# Design review: a minibinder for a predicted Reinekea acyltransferase

The surface covered by the binder ran from an acid-rich helix, past loops bearing aromatic side chains, to a neighbouring group of strands. The target was a predicted acyltransferase from Reinekea, possibly one domain of it, and the binder was a helical protein of 65 residues. All structures and binding outcomes described here came from computational models, and none was measured.

Target sequence: MSWVIRPFDMADLDGCQCVMSSNTPRFFAPDEYAEFTEDLQHRSRLPENRRWPYFVLVTNQQVRGCGGYAQIKDGTATLVWGMVDSSEHGQGLGRELLRYRLWHMPPSIHSVEIDTTPASFGFYRRFGFDAYQQEPDGYGPGLDKVLARLKR

Starting binder: SAEEELRKLLRIYADSEGPERIKAFREIIRFARKNGIPLSKLERSIKRRGYNYEDYLKALKREEQ

This is the structural model for those sequences.
């Protein structure tokens, strides 16, 4: 089965919402559905030079993944709203989407900073991310946060 | 709801430039505190959107003075 990664368009919003729902509550809190929806809607109204890059991964005319990045300060980006439909987990699509986002970043981005869970950090470490801080209960009670950085 | 208004304030931050960014975060922090929204939840929202977390920390520090 072939897939393609391409820029997000507002026609993809429903598909992205389905992807997020398939990852809720396991990876997203239920209240993040409204946050995600409104963030993408607001993105569509930003001028092009401030519109953070966002992409969809499509198979069989269906959105199966989405994710982007945003520059958070000079020379530094973070990853935003990255997810793969739960039916597609374990098939390497998350890796391909992360690889695409890192590739798309302009060369002026020399650092990528993220926060994640200890369970998910193993995925990022394989791309060269190094943990530089752990925050006990950083996502709430019993939910530790790992701060990680990739230098380019 | 308070959550809807918080999201509106976050969009105002996203539209802001320069010194207005710190000012916008200060208003967001005040709103969250007034409405009992935990700062950990606000910080998650900031990170999810890829906003400048250092600007947030500056605003937070100024609110504690």
């Amino acid at each position: 089965m072939s897939w393609v990664i391409r820029p997000f368009d507002m026609a993809d919003l429903d598909g992205c919402q389905c992807v997020m729902s398939s990852n809720t509550p396991r990876f997203f809190a239920p209240d993040e559905y409204a946050e995600f929806t409104e963030d993408l809607q607001h993105r569509s109204r930003l001028p092009e030079n401030r519109r953070w890059p966002y992409f969809v991964l499509v198979t069989n005319q269906q959105v199966r993944g989405c994710g982007g990045y945003a520059q958070i300060k000079d020379g530094t980006a973070t990853l935003v709203w990255g997810m793969v439909d739960s039916s597609e987990h374990g098939q390497g699509l998350g890796r391909e989407l992360l690889r695409y986002r890192l590739w798309h970043m302009p060369p002026s981005i020399h650092s990528v900073e993220i926060d994640t869970t200890p369970a998910s950090f193993g995925f990022y470490r394989r791309f060269g991310f190094d943990a530089y801080q752990q925050e006990p209960d950083g996502y709430g009670p019993g939910l530790d946060k790992v701060l990680a950085r990739l230098k380019r | 709801s308070a959550e809807e208004e918080l999201r509106k304030l976050l969009r105002i931050y996203a539209d802001s430039e320069g010194p207005e960014r710190i000012k916008a975060f200060r208003e967001i922090i005040r709103f969250a505190r007034k409405n009992g929204i935990p700062l950990s939840k606000l910080e998650r929202s900031i990170k999810r959107r890829g906003y400048n977390y250092e600007d947030y920390l500056k605003a937070l520090k100024r609110e504690e003075q």

Each design made one or more replacements in the baseline, the best binder up to that point, and was compared with it.

## 1. A14V

A14V, in the binder's first helix, was predicted to be severely damaging. The backbone of A14 had formed a hydrogen bond with target R50, but the valine design could not be placed confidently on the target. Valine offers the same backbone groups, so its branched side chain may have crowded the site or disturbed the helix. The baseline was kept.

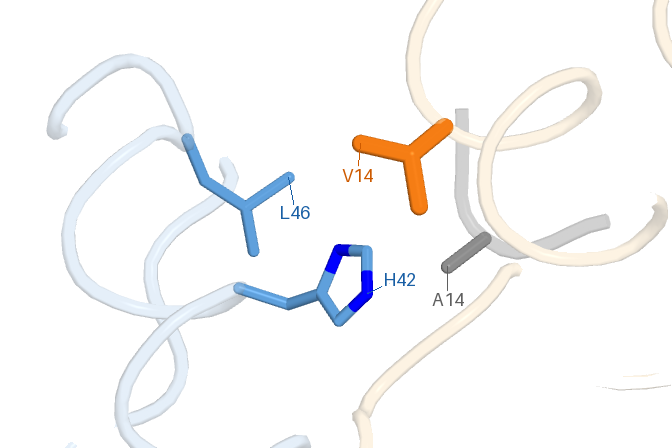
A14V beside target H42 and L46, with the old side chain in gray, the new one in orange and target residues in blue. Each close-up shows one of several predicted models, with close polar atoms joined by dashes; the text counts only contacts that most of the models share.

## 2. R44K, R49L and G50R

R44K and R49L in helix 3, with G50R in the following loop, were expected to reduce affinity sharply. Binder R44 had formed salt bridges with target D31 and E32, while R49 had lain against target E35 and paired with D39. Binder G50 had only grazed the target's strands. No reliable binding arrangement emerged, and the set was discarded. Leucine removed a charge facing acids, and arginine may have been too bulky for the glycine's place.

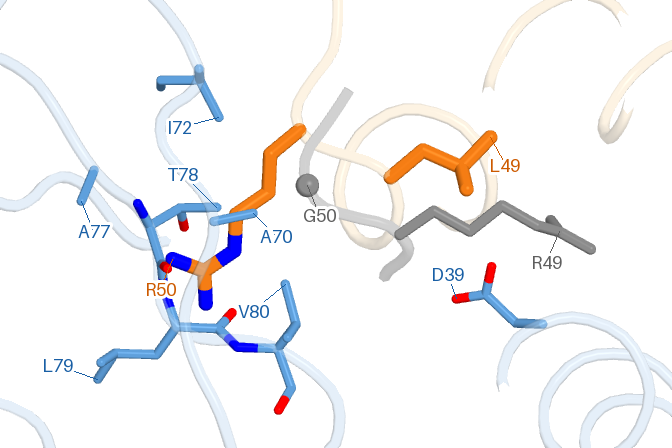
G50R and R49L, laid onto the baseline's pose, near target D39, A70, I72, T78 and V80.

## 3. K41H, S45H and E54R

Combining K41H and S45H in helix 3 with E54R in helix 4 was predicted to be highly damaging. Binder K41 had paired with target D31, S45 had hydrogen-bonded to target E35, and E54 had paired with target K73. The design's position on the target was uncertain, and it was dropped. Largely neutral histidine is a poor substitute for lysine, and the new arginine would plausibly repel K73.

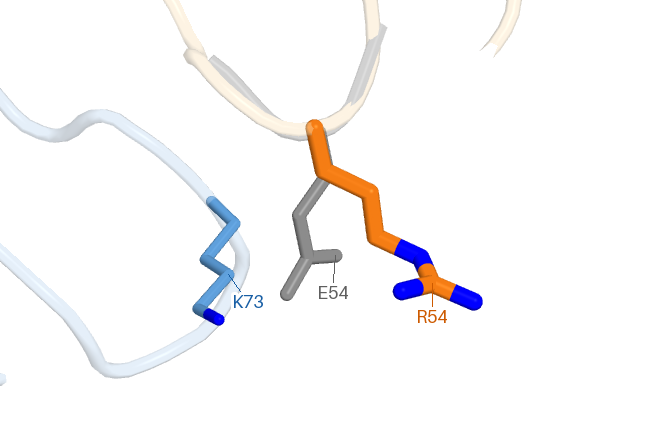
E54R, laid onto the baseline's pose, beside target K73.

## 4. R11M, R49E and E54K

A large loss of affinity was expected from R11M in helix 1, R49E and E54K. Methionine removed the charge that binder R11 had offered target E38. The other replacements reversed charges that had complemented target D39 and K73, which probably turned attraction into repulsion. The model settled on no dependable complex, and the baseline stood.

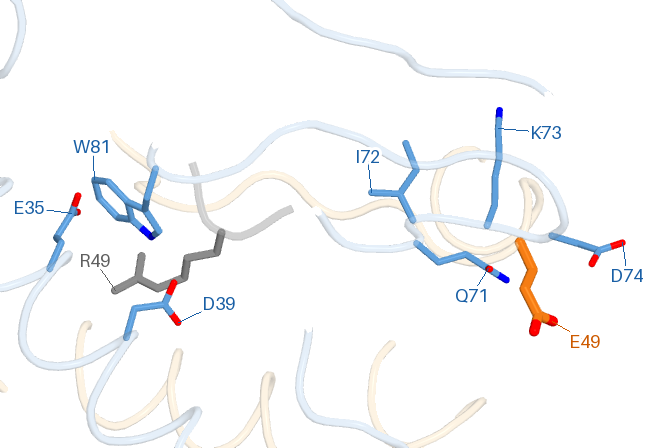
R49E, laid onto the baseline's pose, with target E35, D39, K73 and W81.

## 5. S1D

S1D, at the binder's N-terminus, was predicted to be advantageous and became the baseline. Neither serine nor aspartate touched the target consistently, so the contacts did not explain the gain. An acid just before a helix can stabilize its first turn, which offered one possible reason.

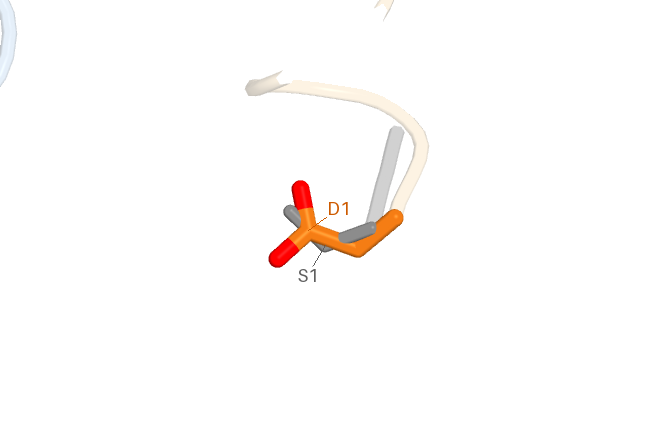
S1D, with no target residue close enough to be drawn.

## 6. R7E, E17L and R44K

R7E in helix 1, E17L in the next loop and R44K were together expected to reduce affinity greatly. Binder R7 had rested along target A34, E35 and E38, pairing with the last; glutamate instead brought a like charge against E38. Leucine lost the salt bridge from binder E17 to target R50. Binder R44 had reached target D31, E32 and E35 in this baseline, whereas lysine paired only with E32. Poorer charge matching was the likely cause, and none of these replacements was retained.

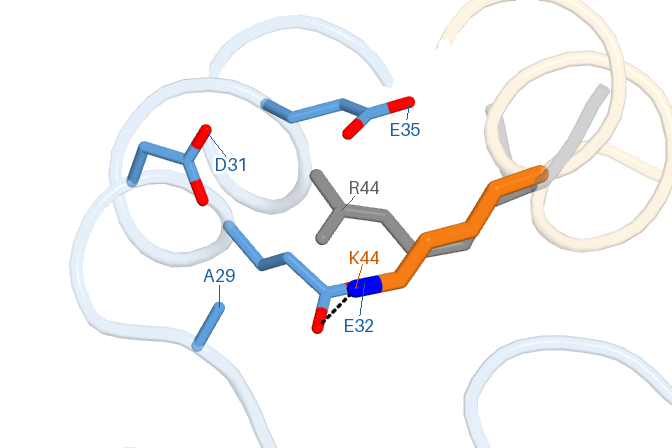
R44K near target A29, D31, E32 and E35.

## 7. R11L, F25M and K58E

R11L, F25M and K58E were expected to enhance affinity, and all were carried forward. Leucine gave up binder R11's salt bridge to target E38 but stayed against H42, and it removed a positive charge near target R45. Binder positions 25 and 58, in helices 2 and 4, had no lasting target contact before or after. Binder R49 shifted from target D39 toward E35, while R44 lost its pairing with E35. Relief of repulsion may have helped, although the gain could not be assigned to leucine alone.

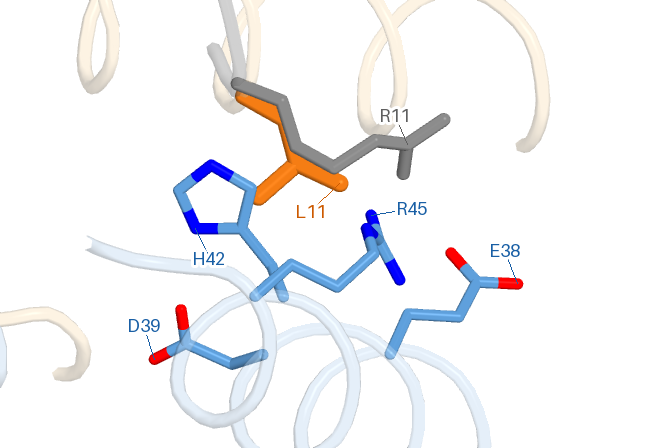
R11L among target E38, D39, H42 and R45.

## 8. E17R, R44Y and Y51Q

The prediction for E17R, R44Y and the loop replacement Y51Q was strongly damaging. In the baseline, binder E17 had only brushed target R50, and Y51 had made slight contact with target D39 and I72. Tyrosine at binder position 44 could not reproduce the salt bridges to target D31 and E32, and arginine at 17 risked repelling R50. No trustworthy placement was found, so the design was set aside.

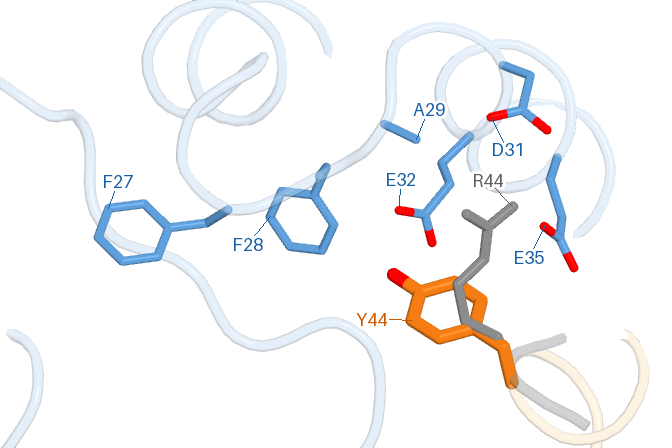
R44Y, laid onto the baseline's pose, near target F28, D31, E32 and E35.

## 9. D15Y, N52F and E54Q

D15Y in helix 1, N52F in the loop before helix 4 and E54Q were expected to reduce affinity. Binder Y15 kept a hydrogen bond to target H42 and also reached R45 and L46. Phenylalanine lay across target Q71, I72 and K73 but lost binder N52's hydrogen bond to the I72 backbone. Glutamine gave up the salt bridge to target K73, while its backbone bonded to that of I72.

Elsewhere, binder S16 gained a backbone hydrogen bond to target R50, but R21 brought a like charge close to it. Binder K47 no longer rested on target D115, and R48 lost its bond to the target F27 backbone. Broader contact apparently failed to offset these costs, and the baseline remained.

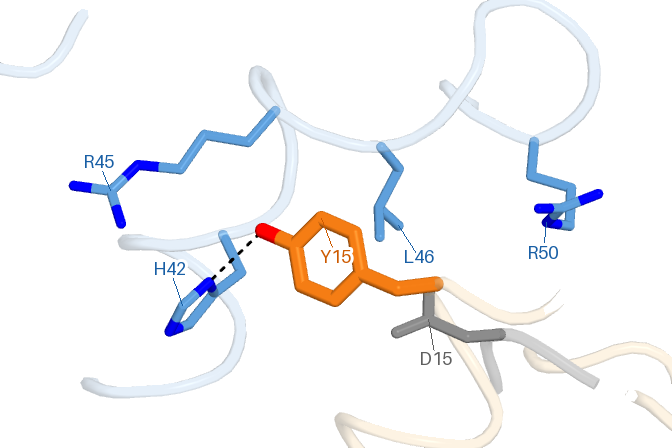
D15Y with target H42, R45, L46 and R50.

## 10. L11H, R48Y and R49N

Affinity was expected to fall steeply with L11H, R48Y and R49N. Binder L11 had leaned on target H42, and R49 had paired with target E35. Binder R48, in helix 3, had lain against target F28 and W81, paired with E32 and hydrogen-bonded to the F27 backbone. Arginine suits such a mixed site because its flat, charged tip can engage both rings and acids, whereas tyrosine lacks the charge. The design had no convincing position on the target and was not kept.

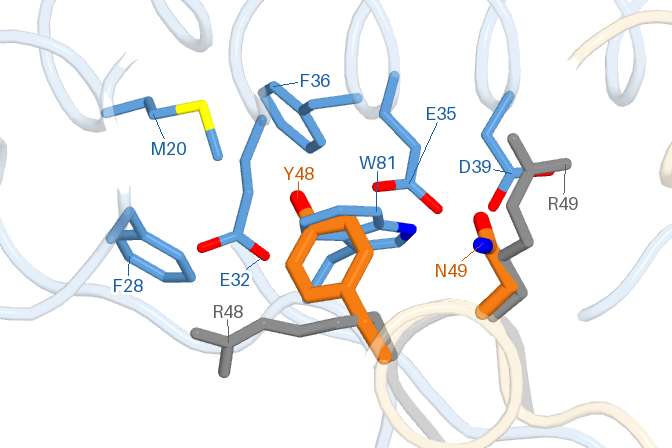
R48Y and R49N, laid onto the baseline's pose, near target F28, E32, E35, D39 and W81.

## 11. N52D

N52D was predicted to be tolerated, leaving the design about level with the baseline. Binder N52 had touched target I72 and hydrogen-bonded to its backbone, while aspartate only skimmed I72 and K73. That bond therefore appeared dispensable, or its loss was offset by attraction to the lysine. Asparagine stayed.

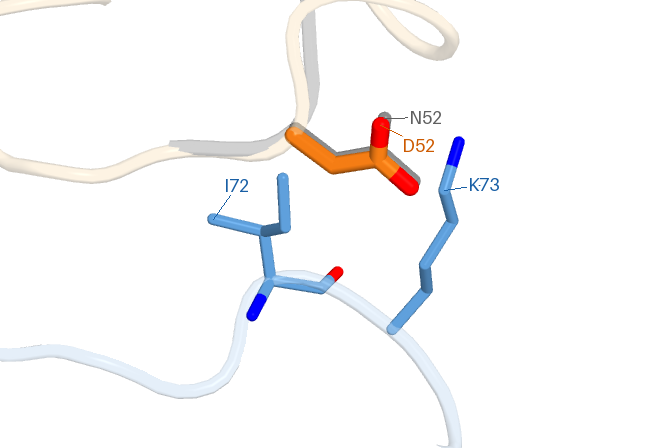
N52D beside target I72 and K73.

## 12. R49G

On its own, R49G was predicted to be severely damaging. Glycine removed the side chain that had rested against target E35 and formed a salt bridge with it, and the binder could no longer be positioned with confidence. Glycine may also have loosened helix 3. Lost positive charge was a simpler common explanation, since the earlier leucine, glutamate and asparagine designs lacked it too. R49 was retained.

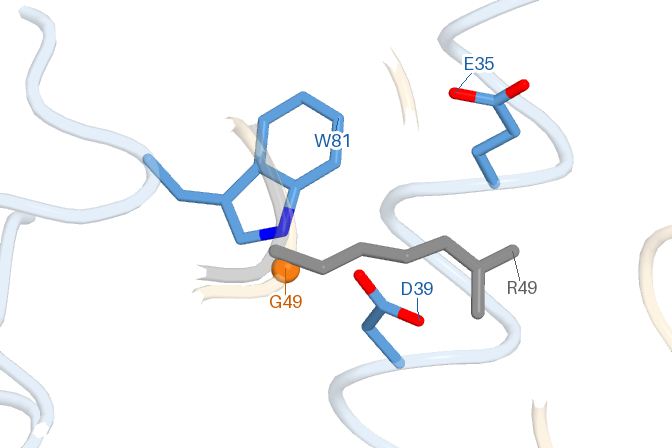
R49G with target E35, D39 and W81.

## 13. L11Y, K47Y and Y51L

L11Y, K47Y in helix 3 and Y51L were expected to reduce affinity substantially. Binder Y11 kept contact with target H42, reached E38 and hydrogen-bonded to D39. Y47 spread over target T78, I114 and D115 but lost the lysine's salt bridge to D115, while L51 scarcely met target I72. Binder R49 gained a pairing with target D39, but R44 lost its bridge to D31 and its close fit against E32, and R7 left target A34. The new rings may have shifted the binder along the acidic helix. The baseline was unchanged.

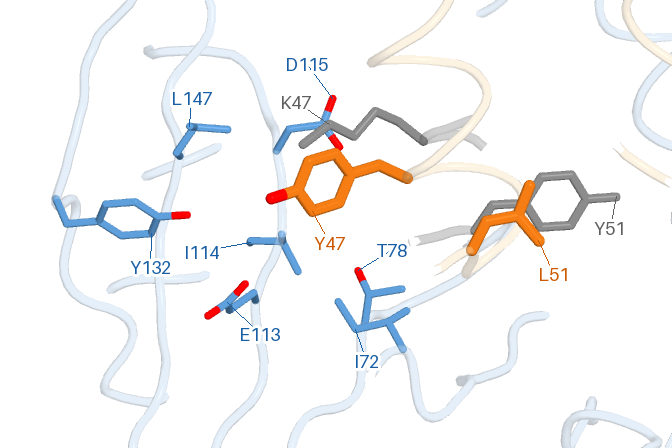
K47Y and Y51L near target I72, T78, I114 and D115.

## 14. K47Q, Y53K and E54D

K47Q, with Y53K and E54D in helix 4, was predicted to be advantageous and gave a new baseline. Glutamine stayed against target D115, and the salt bridge passed to binder K53, where tyrosine had made no regular contact. The shorter D54 still paired with target K73. Binder E43 also gained a salt bridge to target K145, and R49 regained contact with target D39. The set seemed to distribute charge better across the strands, though no replacement was tested alone.

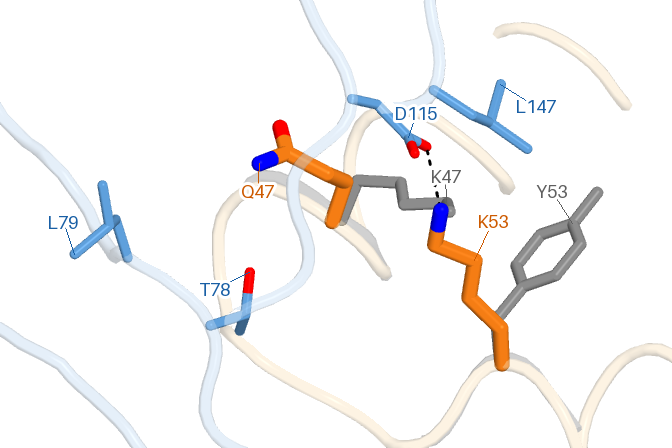
K47Q and Y53K near target T78, L79, D115 and L147.

## 15. R7W, S45F and R48I

R7W, S45F and R48I were predicted to be very damaging and were not adopted. Hydrophobic side chains replaced the binder's partners for target E38, E35 and E32, respectively, and isoleucine was also too short to mimic R48 against target F28 and W81. The modelled complex was unreliable, plausibly because those acids were left without polar partners.

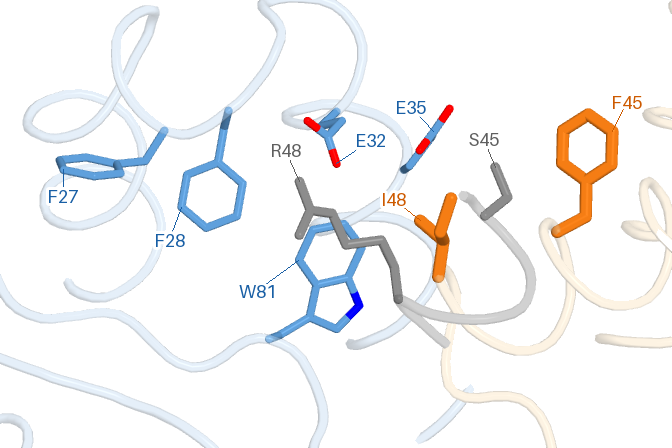
R48I and S45F with target F27, F28, E32, E35 and W81.

## 16. L11I, K41Y and E43F

A major reduction in affinity was expected for L11I together with K41Y and E43F in helix 3. The aromatic replacements removed the charges that had paired with target D31 and K145, while isoleucine changed the shape presented to target H42. Any of these could have contributed. No well-defined complex resulted, and the baseline was kept.

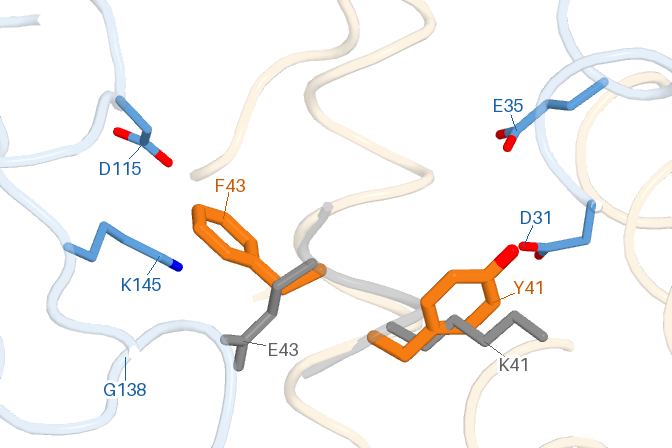
K41Y and E43F, laid onto the baseline's pose, near target D31, E35, D115 and K145.

## What the predictions favored

The best binder was design 14, which carried S1D, R11L, F25M, K47Q, Y53K, E54D and K58E. It was predicted to be far better than the start, with a confidently modelled interface.

Final binder: DAEEELRKLLLIYADSEGPERIKAMREIIRFARKNGIPLSKLERSIQRRGYNKDDYLEALKREEQ

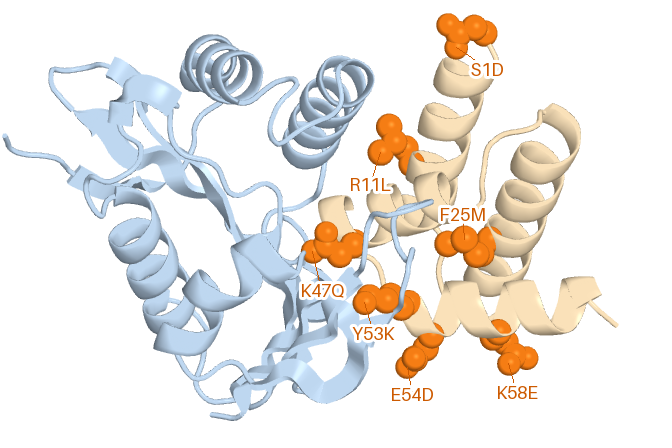
The final complex, with the target in pale blue, the binder in pale orange and side chains that differ from the start as orange spheres.

The predictions favored positive binder side chains along the target's acidic stretch: R7 at E38, K41 at D31, R44 at D31 and E32, and R49 at E35 and D39, with small, polar S45 also meeting E35. Binder R48 joined target E32 to the aromatic site at F27, F28 and W81. Around the edges, the favored design set binder acids E17, E43 and D54 against target R50, K145 and K73. Binder Q47 and K53 met target D115, and L11 and D15 met target H42.

Only A14 and R49 were shown individually to be sensitive, and position 52 accepted either asparagine or aspartate; the other interface preferences rested on combined replacements. Overall, the predictions argued against added bulk at binder position 14, removing the arginine at 49, reversing matched charges, and trading polar partners for large hydrophobic side chains.